Designing a minibinder against an ABC transporter ATP-binding protein

Target sequence: MHLKLDIEREIEMRNIVEIKEVFKTIDKEEILSGINLQIAEGEIYGFLGPNGAGKTTLMKCMLSLSTITSGSIEIFGKNLQEHREEILSQIGSIIESPIFYDNCTAKEILEIHAQYMGKNIIESDIIRALRMVGLKNTTKKVKDFSLGMRQRLGLARAFLTKPKLLILDEPINGLDPIGIQEIRNLLLSLSKEHGITILISSHILSEISQIADKIGFIKNGEIVEQVSMKEIRRENINLEEYFMSHFLNEIKNYEVD

Starting binder sequence: MNKKELKLIKEVLKDSRAVSVIERLSDLDSEEDIEAALEIAAKFPISLKRLEGVLEFAKKYNFPKEVAEGHELVIKEIKKILKKQ

This is the structural model for those sequences.
Amino acid sequence: MHLKLDIEREIEMRNIVEIKEVFKTIDKEEILSGINLQIAEGEIYGFLGPNGAGKTTLMKCMLSLSTITSGSIEIFGKNLQEHREEILSQIGSIIESPIFYDNCTAKEILEIHAQYMGKNIIESDIIRALRMVGLKNTTKKVKDFSLGMRQRLGLARAFLTKPKLLILDEPINGLDPIGIQEIRNLLLSLSKEHGITILISSHILSEISQIADKIGFIKNGEIVEQVSMKEIRRENINLEEYFMSHFLNEIKNYEVD
Amino acid sequence: MNKKELKLIKEVLKDSRAVSVIERLSDLDSEEDIEAALEIAAKFPISLKRLEGVLEFAKKYNFPKEVAEGHELVIKEIKKILKKQ
């Protein structure tokens, strides 16, 4: 009894992200409407929802690319606004489409990134990161990359410096089915084998459910439902039917009157 | 600034991880957005140090010229903002 309670307290004290009552208004439109979210260390948290639901806006707020209207964001146990440089130096991210110097090779892009971050990254680290995302060590310039190759390079850049947190906005967009499987396995490895905490967004349930430990469904700036995939799998719940029934019930409740 | 300079500055700012304050800005669609990003970068001395470090690195290892050219422009603009303060 006493030992079990101590273990439970230690687990809960390892939250990496705590978002409390976050609101965001842009041009008098409320985009985020009281978001509450916690992500445990080493957890993969999935945001699932339609485009325009507020996923990218929340991720931008967590990266200080957009200022919240009210509420609080704590990362690594520290207030984001008060500890911005320290926190952001330990985050890797993909937000929207990654941007690169078109005349650089993939290796040169990662070398520049390592130099920016002040990390002692050697050539073998760079070659390994490129291999992990399925890019060959090539002299090809980024201007000649496909959308899928650019997404893979953006992901390699995001984890190159071994961050504590990855924030990934639609990171499998633009990949073929084999590429999706490869990146899914990579994200699982980064989390389960290397202890990296991951926040990932998607609008596709079947893809996010294979990666995430916990899924928050976001609609109209609110997290309307949150599920543990461990419990879903334990109870053999059809996740698609579960979310559709809650989505339909919500609509009917508003329209019955 | 002319359109060529704005494009080079935008490329540096969008790719800049050295200025953790601005390294994830992807919506630099107007001159106003670029000016705001430069003012944010100017508030943090580490931003200028990291940009200067990348500039020296790019020159030493002969990276494509737009890397150095863009960094020189961004550094110049940040220093102008700092002089006005």
């Amino acid at each position: 009894m006493h030992l079990k309670l101590d273990i439970e307290r230690e687990i809960e004290m390892r939250n990496i992200v705590e978002i409390k009552e976050v609101f965001k208004t842009i041009d008098k439109e409320e985009i985020l409407s009281g978001i509450n979210l916690q992500i445990a260390e080493g957890e993969i948290y999935g945001f699932l929802g339609p485009n325009g639901a507020g996923k990218t806006t929340l991720m931008k707020c967590m990266l200080s690319l957009s200022t919240i209207t009210s509420g609080s964001i704590e990362i690594f146990g520290k207030n984001l606004q008060e500890h911005r440089e320290e926190i952001l130096s330990q985050i890797g991210s993909i937000i929207e489409s990654p941007i690169f110097y078109d005349n650089c090779t993939a290796k040169e892009i990662l070398e520049i990134h390592a130099q920016y971050m002040g990390k002692n990254i050697i050539e073998s680290d760079i070659i390994r990161a490129l291999r992990m995302v399925g890019l060959k060590n090539t002299t090809k310039k980024v201007k000649d990359f496909s959308l899928g190759m650019r997404q893979r390079l953006g992901l390699a850049r995001a984890f190159l410096t071994k961050p504590k947190l990855l924030i990934l906005d639609e990171p499998i967009n633009g990949l073929d089915p084999i590429g999706i499987q490869e990146i899914r396995n990579l994200l699982l490895s980064l989390s389960k084998e290397h202890g990296i905490t991951i926040l990932i967004s998607s609008h596709i349930l079947s893809e996010i459910s294979q990666i995430a430990d916990k899924i928050g469904f976001i609609k109209n700036g609110e997290i309307v439902e949150q599920v543990s995939m461990k419990e879903i799998r334990r109870e053999n719940i059809n996740l698609e039917e579960y979310f559709m029934s809650h989505f339909l019930n919500e609509i009917k409740n508003y329209e019955v009157d | 600034m002319n359109k060529k300079e704005l494009k080079l500055i935008k490329e540096v700012l969008k790719d800049s991880r050295a200025v953790s304050v601005i390294e994830r800005l992807s919506d630099l669609d107007s001159e106003e957005d670029i000016e705001a990003a430069l003012e944010i970068a100017a508030k943090f001395p580490i931003s200028l140090k990291r940009l200067e470090g990348v500039l020296e690195f790019a020159k030493k290892y002969n990276f494509p010229k737009e890397v150095a050219e863009g960094h020189e422009l961004v550094i110049k603009e940040i220093k102008k903002i700092l002089k006005k303060q």

All structures and effects described here come from computer prediction, and none has been measured.

Step 1. How does R17V+S26N+F63K+E66Y affect the bound state? The binder's Arg17, in helix 1, rests against the target's His113, Tyr116 and Met117. Its loop residue Ser26 hydrogen-bonds to the target's Glu96, loop residue Phe63 covers Glu108, Glu111 and Ile112, and Glu66 in helix 4 hydrogen-bonds to Asn103.

Result: The bound state is predicted to be strongly destabilised. Val17 keeps the packing and Tyr66 reaches the target's Tyr101, but Asn26 loses its hydrogen bond. Lys63 gains a salt bridge to Glu111 while leaving Ile112, possibly a poor trade. The starting binder remains the best design so far.

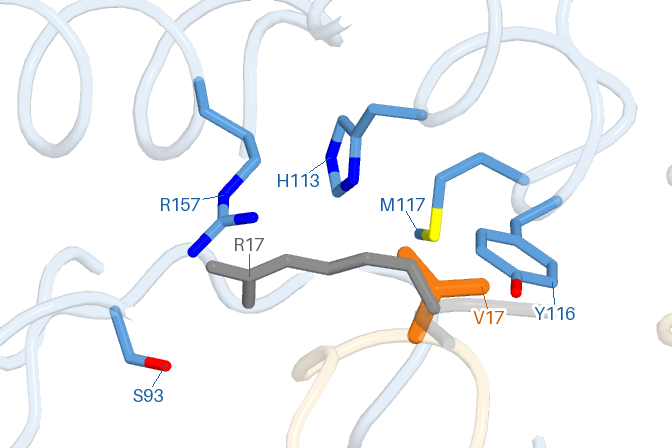
R17V near the target's His113, Tyr116 and Met117, with the old side chain gray, the new one orange and target residues blue. Here and below, any dashes link polar atoms that lie close in one sampled model; the text counts only contacts that most of the models share.

Step 2. Does R17K+F63L reduce predicted affinity? The binder's Arg17 lies near the target's like-charged Arg157, and Phe63 lays its ring over Ile112 and two glutamates.

Result: No, predicted affinity stays about the same, and the pair is not kept. Lys17 only grazes the target's Ser93, while Leu63 still meets Glu108 and Ile112. Arginine's packing seems dispensable, and another hydrophobic residue can apparently serve at 63.

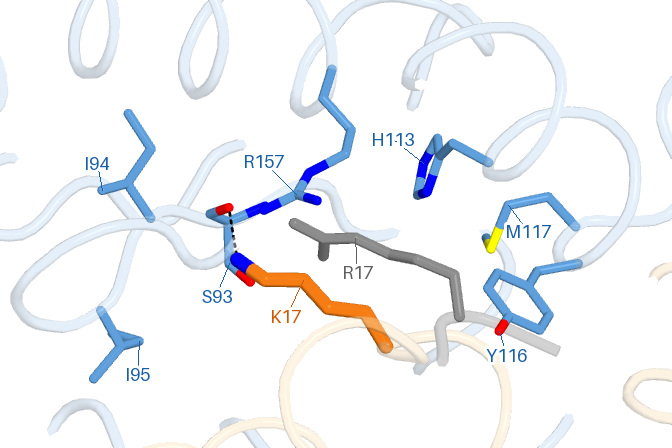
R17K with the target's Ser93, His113, Tyr116, Met117 and Arg157.

Step 3. Would D15F+V21Y+F44I+F63I be a step backward? The binder's Asp15, in helix 1, touches the target's Tyr101 and forms a salt bridge with Arg157. In the loops, Val21 meets the target's Arg84, Phe44 meets Glu85, and Phe63 covers the Ile112 patch.

Result: No, the prediction is more like standing still, and nothing is adopted. Phe15 spreads over the target's Ile99, Phe100 and Tyr101, perhaps offsetting the lost salt bridge. Tyr21 keeps Arg84, Ile44 makes no lasting contact, and Ile63 retains only Glu108.

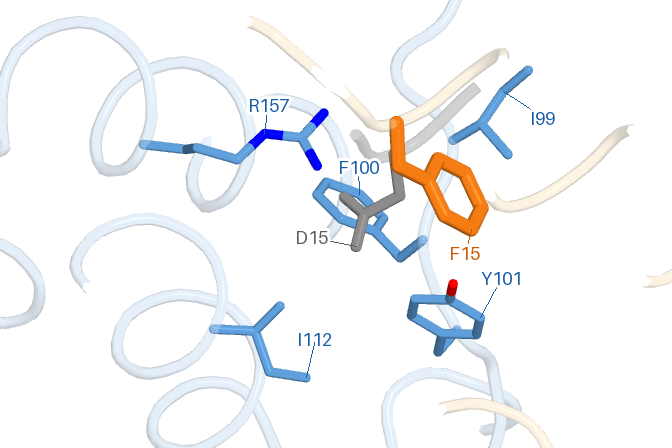
D15F with the target's Ile99, Phe100, Tyr101 and Arg157.

Step 4. What does E11Q+L25E do to the bound state? The binder's Glu11, in helix 1, hardly reaches the target's Tyr101, and loop residue Leu25 rests on Leu65.

Result: The bound state is predicted to be stabilised, and this becomes the best design so far. Gln11 settles against the target's Tyr101, where a neutral amide may sit more easily than a charge. Glu25 only brushes Ile26 here, although later models give it polar partners.

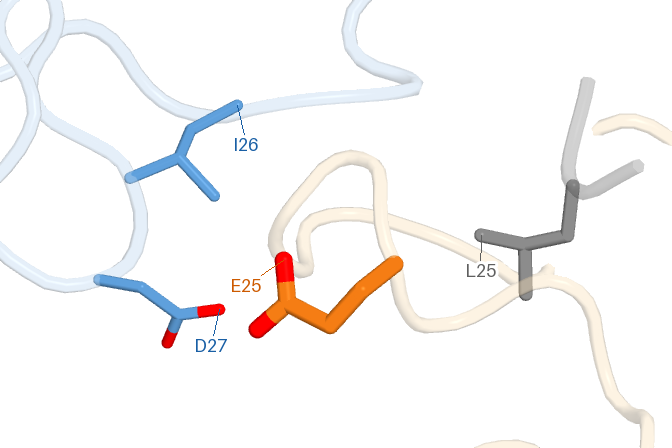
L25E near the target's Ile26 and Asp27, with the old binder laid onto the new pose.

Step 5. Does K10Q+S20L+F44S+F57Y weaken predicted binding? The binder's Lys10 in helix 1 and loop residues Ser20 and Phe44 currently have no consistent partners. Phe57, in helix 3, lies on the target's Glu111 and Gln115.

Result: No, predicted affinity rises, and all four are carried forward. Tyr57 keeps the same partners, Leu20 grazes the target's Tyr116, and Gln10 and Ser44 stay free. The gain may be indirect: the binder's Gln11 now hydrogen-bonds to the target's Phe100 backbone, and its Val19 meets Tyr116 and Met117.

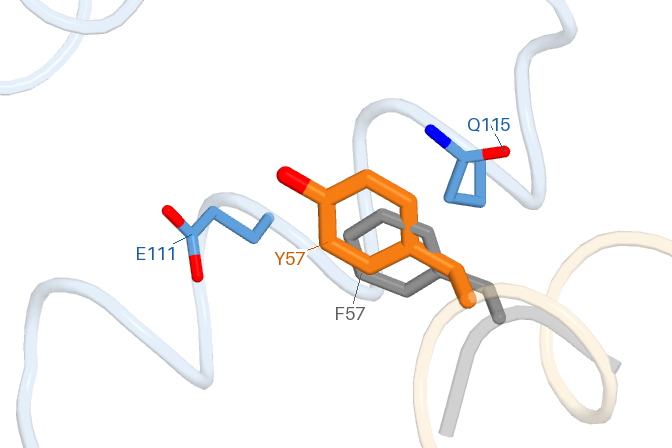
F57Y beside the target's Glu111 and Gln115.

Step 6. Would I22W+V54F set the binder back? Its loop residue Ile22 skims the target's Ser64 and Leu65, while Val54 in helix 3 sits against Gln115 and Tyr116.

Result: Yes, predicted binding worsens sharply, and both are discarded. Trp22 still only skims the target. Phe54 adds the target's Ile112, but the binder's Arg50 loses its packing and backbone hydrogen bond with the target's Tyr116. The larger ring may wedge helix 3 out of place.

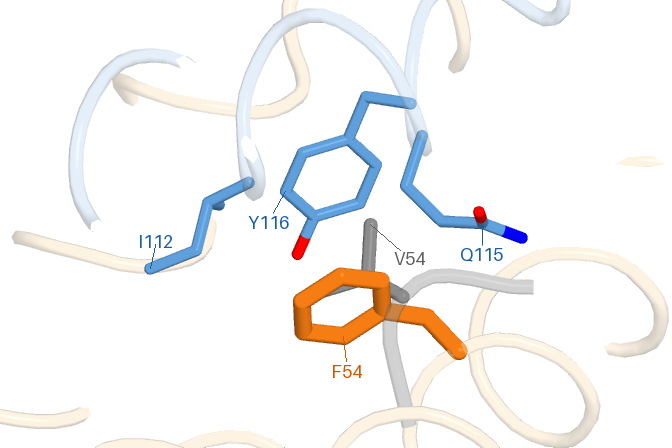
V54F with the target's Ile112, Gln115 and Tyr116.

Step 7. How does the bound state respond to D15A+S16G+V54M+P64L? The binder's Asp15 pairs with the target's Arg157, Ser16 in helix 1 touches Tyr116, Val54 meets Gln115 and Tyr116, and loop residue Pro64 rests on Asn103 and Cys104.

Result: It is predicted to be destabilised, so the set is dropped. Ala15 touches the target's Tyr101 but cannot form a salt bridge, Gly16 loses contact, and Met54 and Leu64 both reach Ile112. Glycine may also loosen helix 1, though no single cause is isolated.

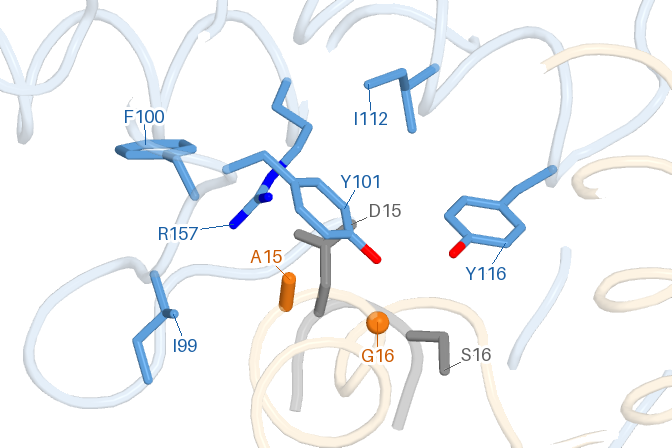
D15A and S16G near the target's Tyr101, Tyr116 and Arg157.

Step 8. Does E25Y+F63D reduce the binder's predicted affinity? The binder's Glu25 now forms a salt bridge with the target's Lys24 and a hydrogen bond to the Thr67 backbone. Phe63 covers Glu108, Glu111 and Ile112.

Result: Yes, predicted affinity falls steeply, and neither is kept. Tyr25 exchanges both polar links for packing on the target's Leu65. Asp63 puts a negative charge beside Glu108, probably causing repulsion. Both charged replacements at 63 have come with large losses, unlike the hydrophobic ones.

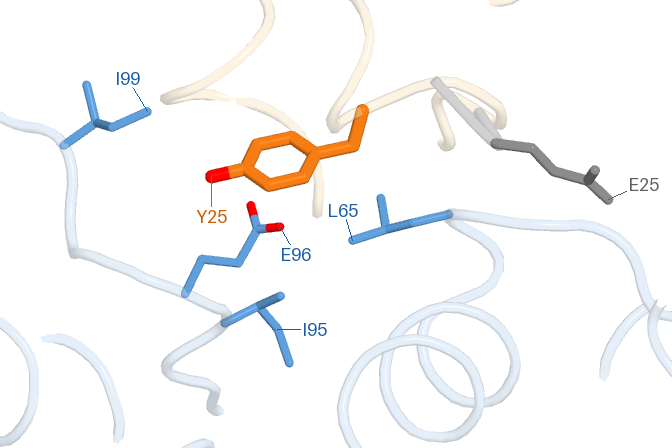
E25Y with the target's Leu65, Ile95, Glu96 and Ile99, the old binder laid onto the new pose.

Step 9. Would Q11W+H71F be a step backward? The binder's Gln11 touches the target's Tyr101 and hydrogen-bonds to the Phe100 backbone. His71, in helix 4, both packs against and hydrogen-bonds to the target's Tyr116.

Result: Yes, predicted binding is much worse, and the pair is set aside. Trp11 lies on the target's Ile99 and Tyr101, and Phe71 on Ile112 and Tyr116. Both hydrogen bonds disappear, suggesting that extra hydrophobic surface does not repay their loss.

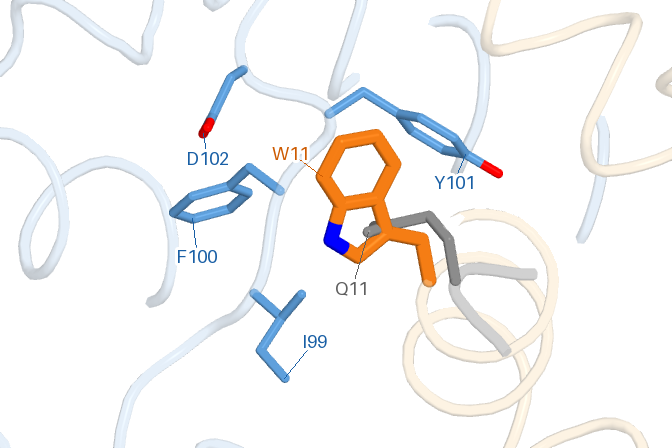
Q11W with the target's Ile99, Phe100 and Tyr101.

Step 10. How would you describe the effect of V54M+E66L on the bound state? The binder's Val54 sits on the target's Gln115 and Tyr116, while Glu66 touches Tyr101 and hydrogen-bonds to Asn103.

Result: It is predicted to be greatly destabilised, and neither replacement stays. Leu66 has no polar group for the target's Asn103 and scarcely touches it. Met54 adds Ile112, but the binder's Arg50 again loses its backbone hydrogen bond, which may reflect crowding.

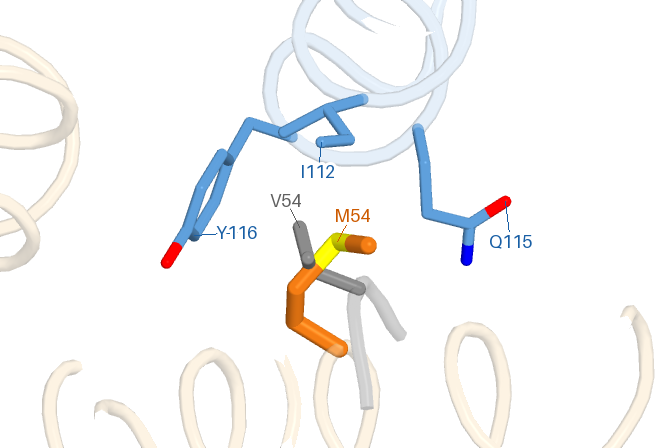
V54M with the target's Ile112, Gln115 and Tyr116.

Step 11. Is D15E+V67K expected to reduce affinity? The binder's Asp15 pairs with the target's Arg157, and Val67 in helix 4 nestles against Tyr101 and Ile112.

Result: Yes, a large reduction is predicted, and the pair is dropped. The binder cannot be placed reliably, so its new contacts are unknown. Burying lysine's charge at a hydrophobic site is a plausible cause, but the longer acid at 15 could also contribute.

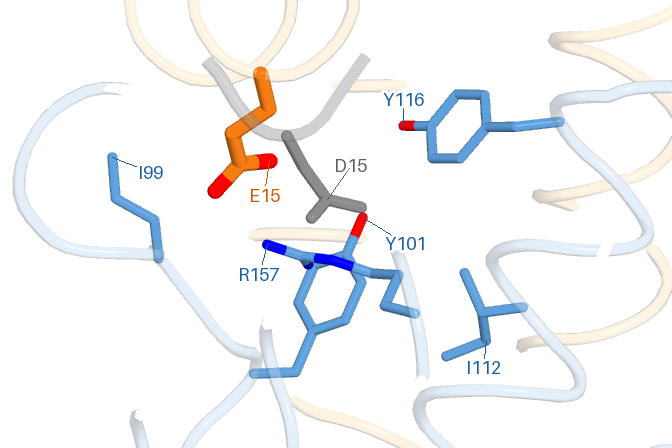
D15E near the target's Tyr101, Tyr116 and Arg157.

Step 12. Would Q11Y+V19M+I46K+V67L cost the binder ground? Its Gln11 hydrogen-bonds to the target's Phe100 backbone, Val19 in helix 1 meets Tyr116 and Met117, Ile46 in helix 3 touches Glu85, and Val67 meets Tyr101 and Ile112.

Result: Yes, predicted binding worsens, and none is retained. Met19 and Leu67 keep the same partners, and Lys46 gains a salt bridge to the target's Glu85. However, Tyr11 lacks the hydrogen bond, and the binder's Arg50 leaves the target's Tyr116 and Gly118 for Glu85. Those losses may outweigh the new charge pairs.

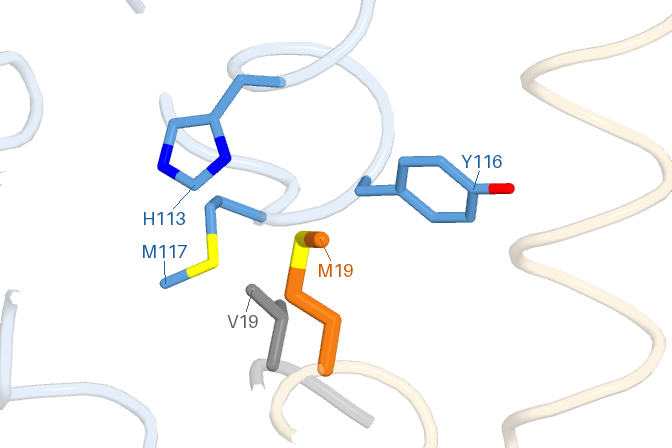
V19M with the target's His113, Tyr116 and Met117.

Step 13. How does V19K+L51F affect the bound state? The binder's Val19 contacts the target's Tyr116 and Met117, while Leu51 in helix 3 only just reaches Tyr116.

Result: The bound state is predicted to be stabilised, making this the best design so far. Lys19 extends its packing to the target's His113, despite the nearby positive Arg157, and Phe51 lies against Tyr116. Fuller enclosure of that tyrosine is a likely reason, though the two contributions cannot be separated.

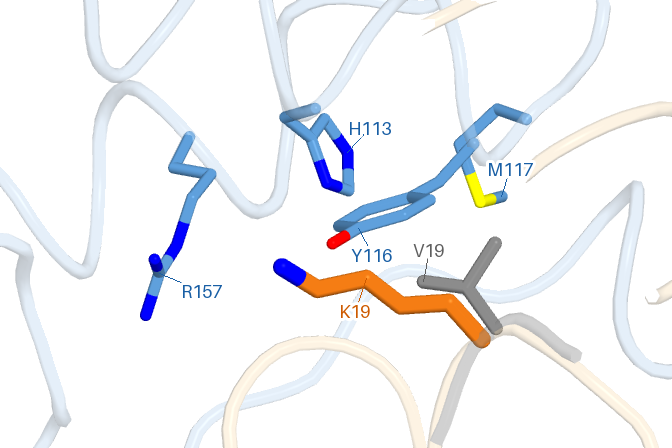
V19K with the target's His113, Tyr116, Met117 and Arg157.

Step 14. Does K19D+I46V+R50S+F51Y weaken modelled binding? The binder's Lys19 spans the target's His113, Tyr116 and Met117. In helix 3, Ile46 touches the target's Glu85, Arg50 meets Gly118 and hydrogen-bonds to the Tyr116 backbone, and Phe51 lies on Tyr116.

Result: Yes, predicted affinity drops, and the set is not adopted. Asp19 hydrogen-bonds to the target's His113 and Tyr51 keeps Tyr116. However, Val46 loses contact, and Ser50 gives up Gly118 and the backbone bond. The shorter side chains probably leave helix 3 less well anchored.

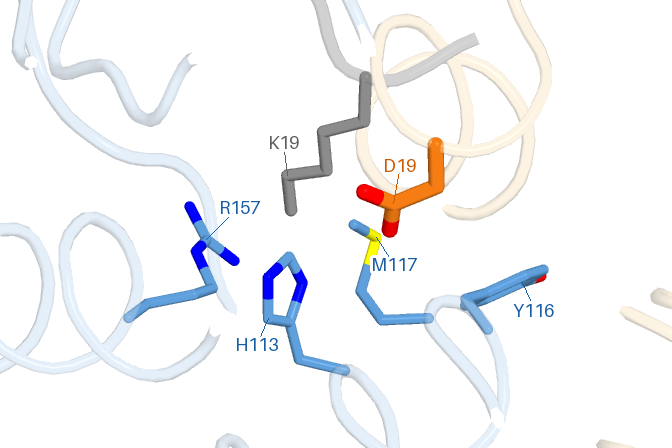
K19D with the target's His113, Tyr116, Met117 and Arg157.

Step 15. Would V54M+P64W be a step backward? The binder's Val54 now meets the target's Ile112, Gln115 and Tyr116, and Pro64 rests on Asn103 and Cys104.

Result: Yes, predicted binding is far worse, and both are discarded. Met54 gains no partner, Trp64 finds no stable contact, and the binder's Arg50 loses its backbone hydrogen bond. Every enlargement at 54 has accompanied a loss, hinting at limited room, though none was tried alone.

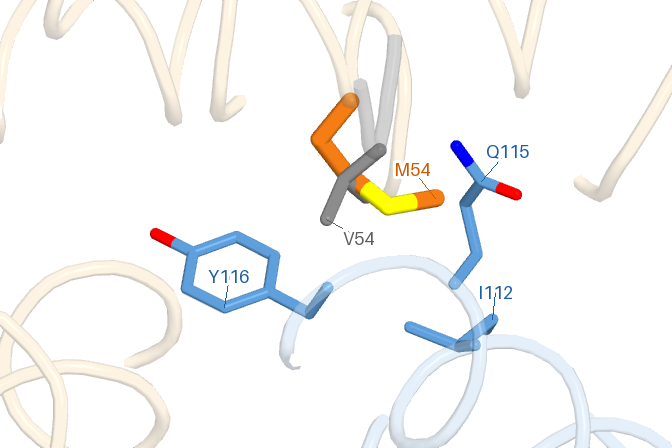
V54M against the target's Ile112, Gln115 and Tyr116.

The best design overall comes from step 13 and carries K10Q+E11Q+V19K+S20L+L25E+F44S+L51F+F57Y. It is predicted to bind far better than the starting binder, with a confidently modelled interface.

Final binder sequence: MNKKELKLIQQVLKDSRAKLVIERESDLDSEEDIEAALEIAAKSPISLKRFEGVLEYAKKYNFPKEVAEGHELVIKEIKKILKKQ

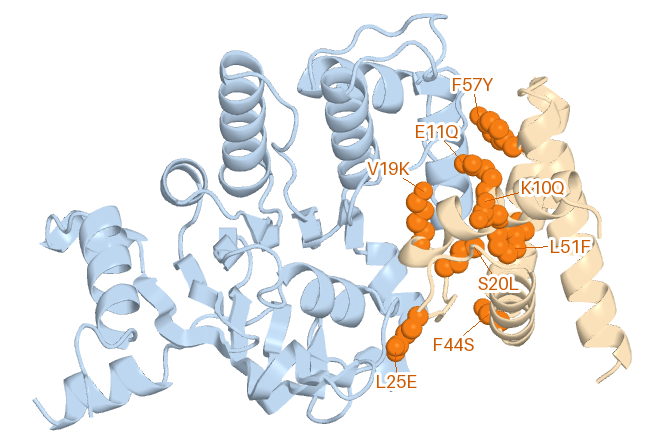
The whole final complex, with the target pale blue, the binder pale orange and side chains that differ from the start shown as orange spheres.

The predictions favor a binder that surrounds the target's Tyr116. Binder residues Ser16, Lys19, Leu20, Phe51 and Val54 pack around it, while Arg50 and His71 add hydrogen bonds. For the neighbouring surface around the target's Ile112, they favor a hydrophobic residue at binder position 63, compact valines at 54 and 67, and an aromatic ring at 57.

Around this core, the favored binder uses Gln11 to bond to the target's Phe100 backbone, Glu25 to reach Lys24 and Thr67, and Pro64 and Glu66 to hold the Asn103 loop. Its Asp15 pairs with the target's Arg157, although phenylalanine was tolerated there in one combination.

The predictions argue against charge at binder positions 63 and 67, extra bulk at 54 and 64, and trading the hydrogen bonds of 11, 50 and 71 for packing alone. Because replacements were always made in groups, each preference is an inference from combined effects.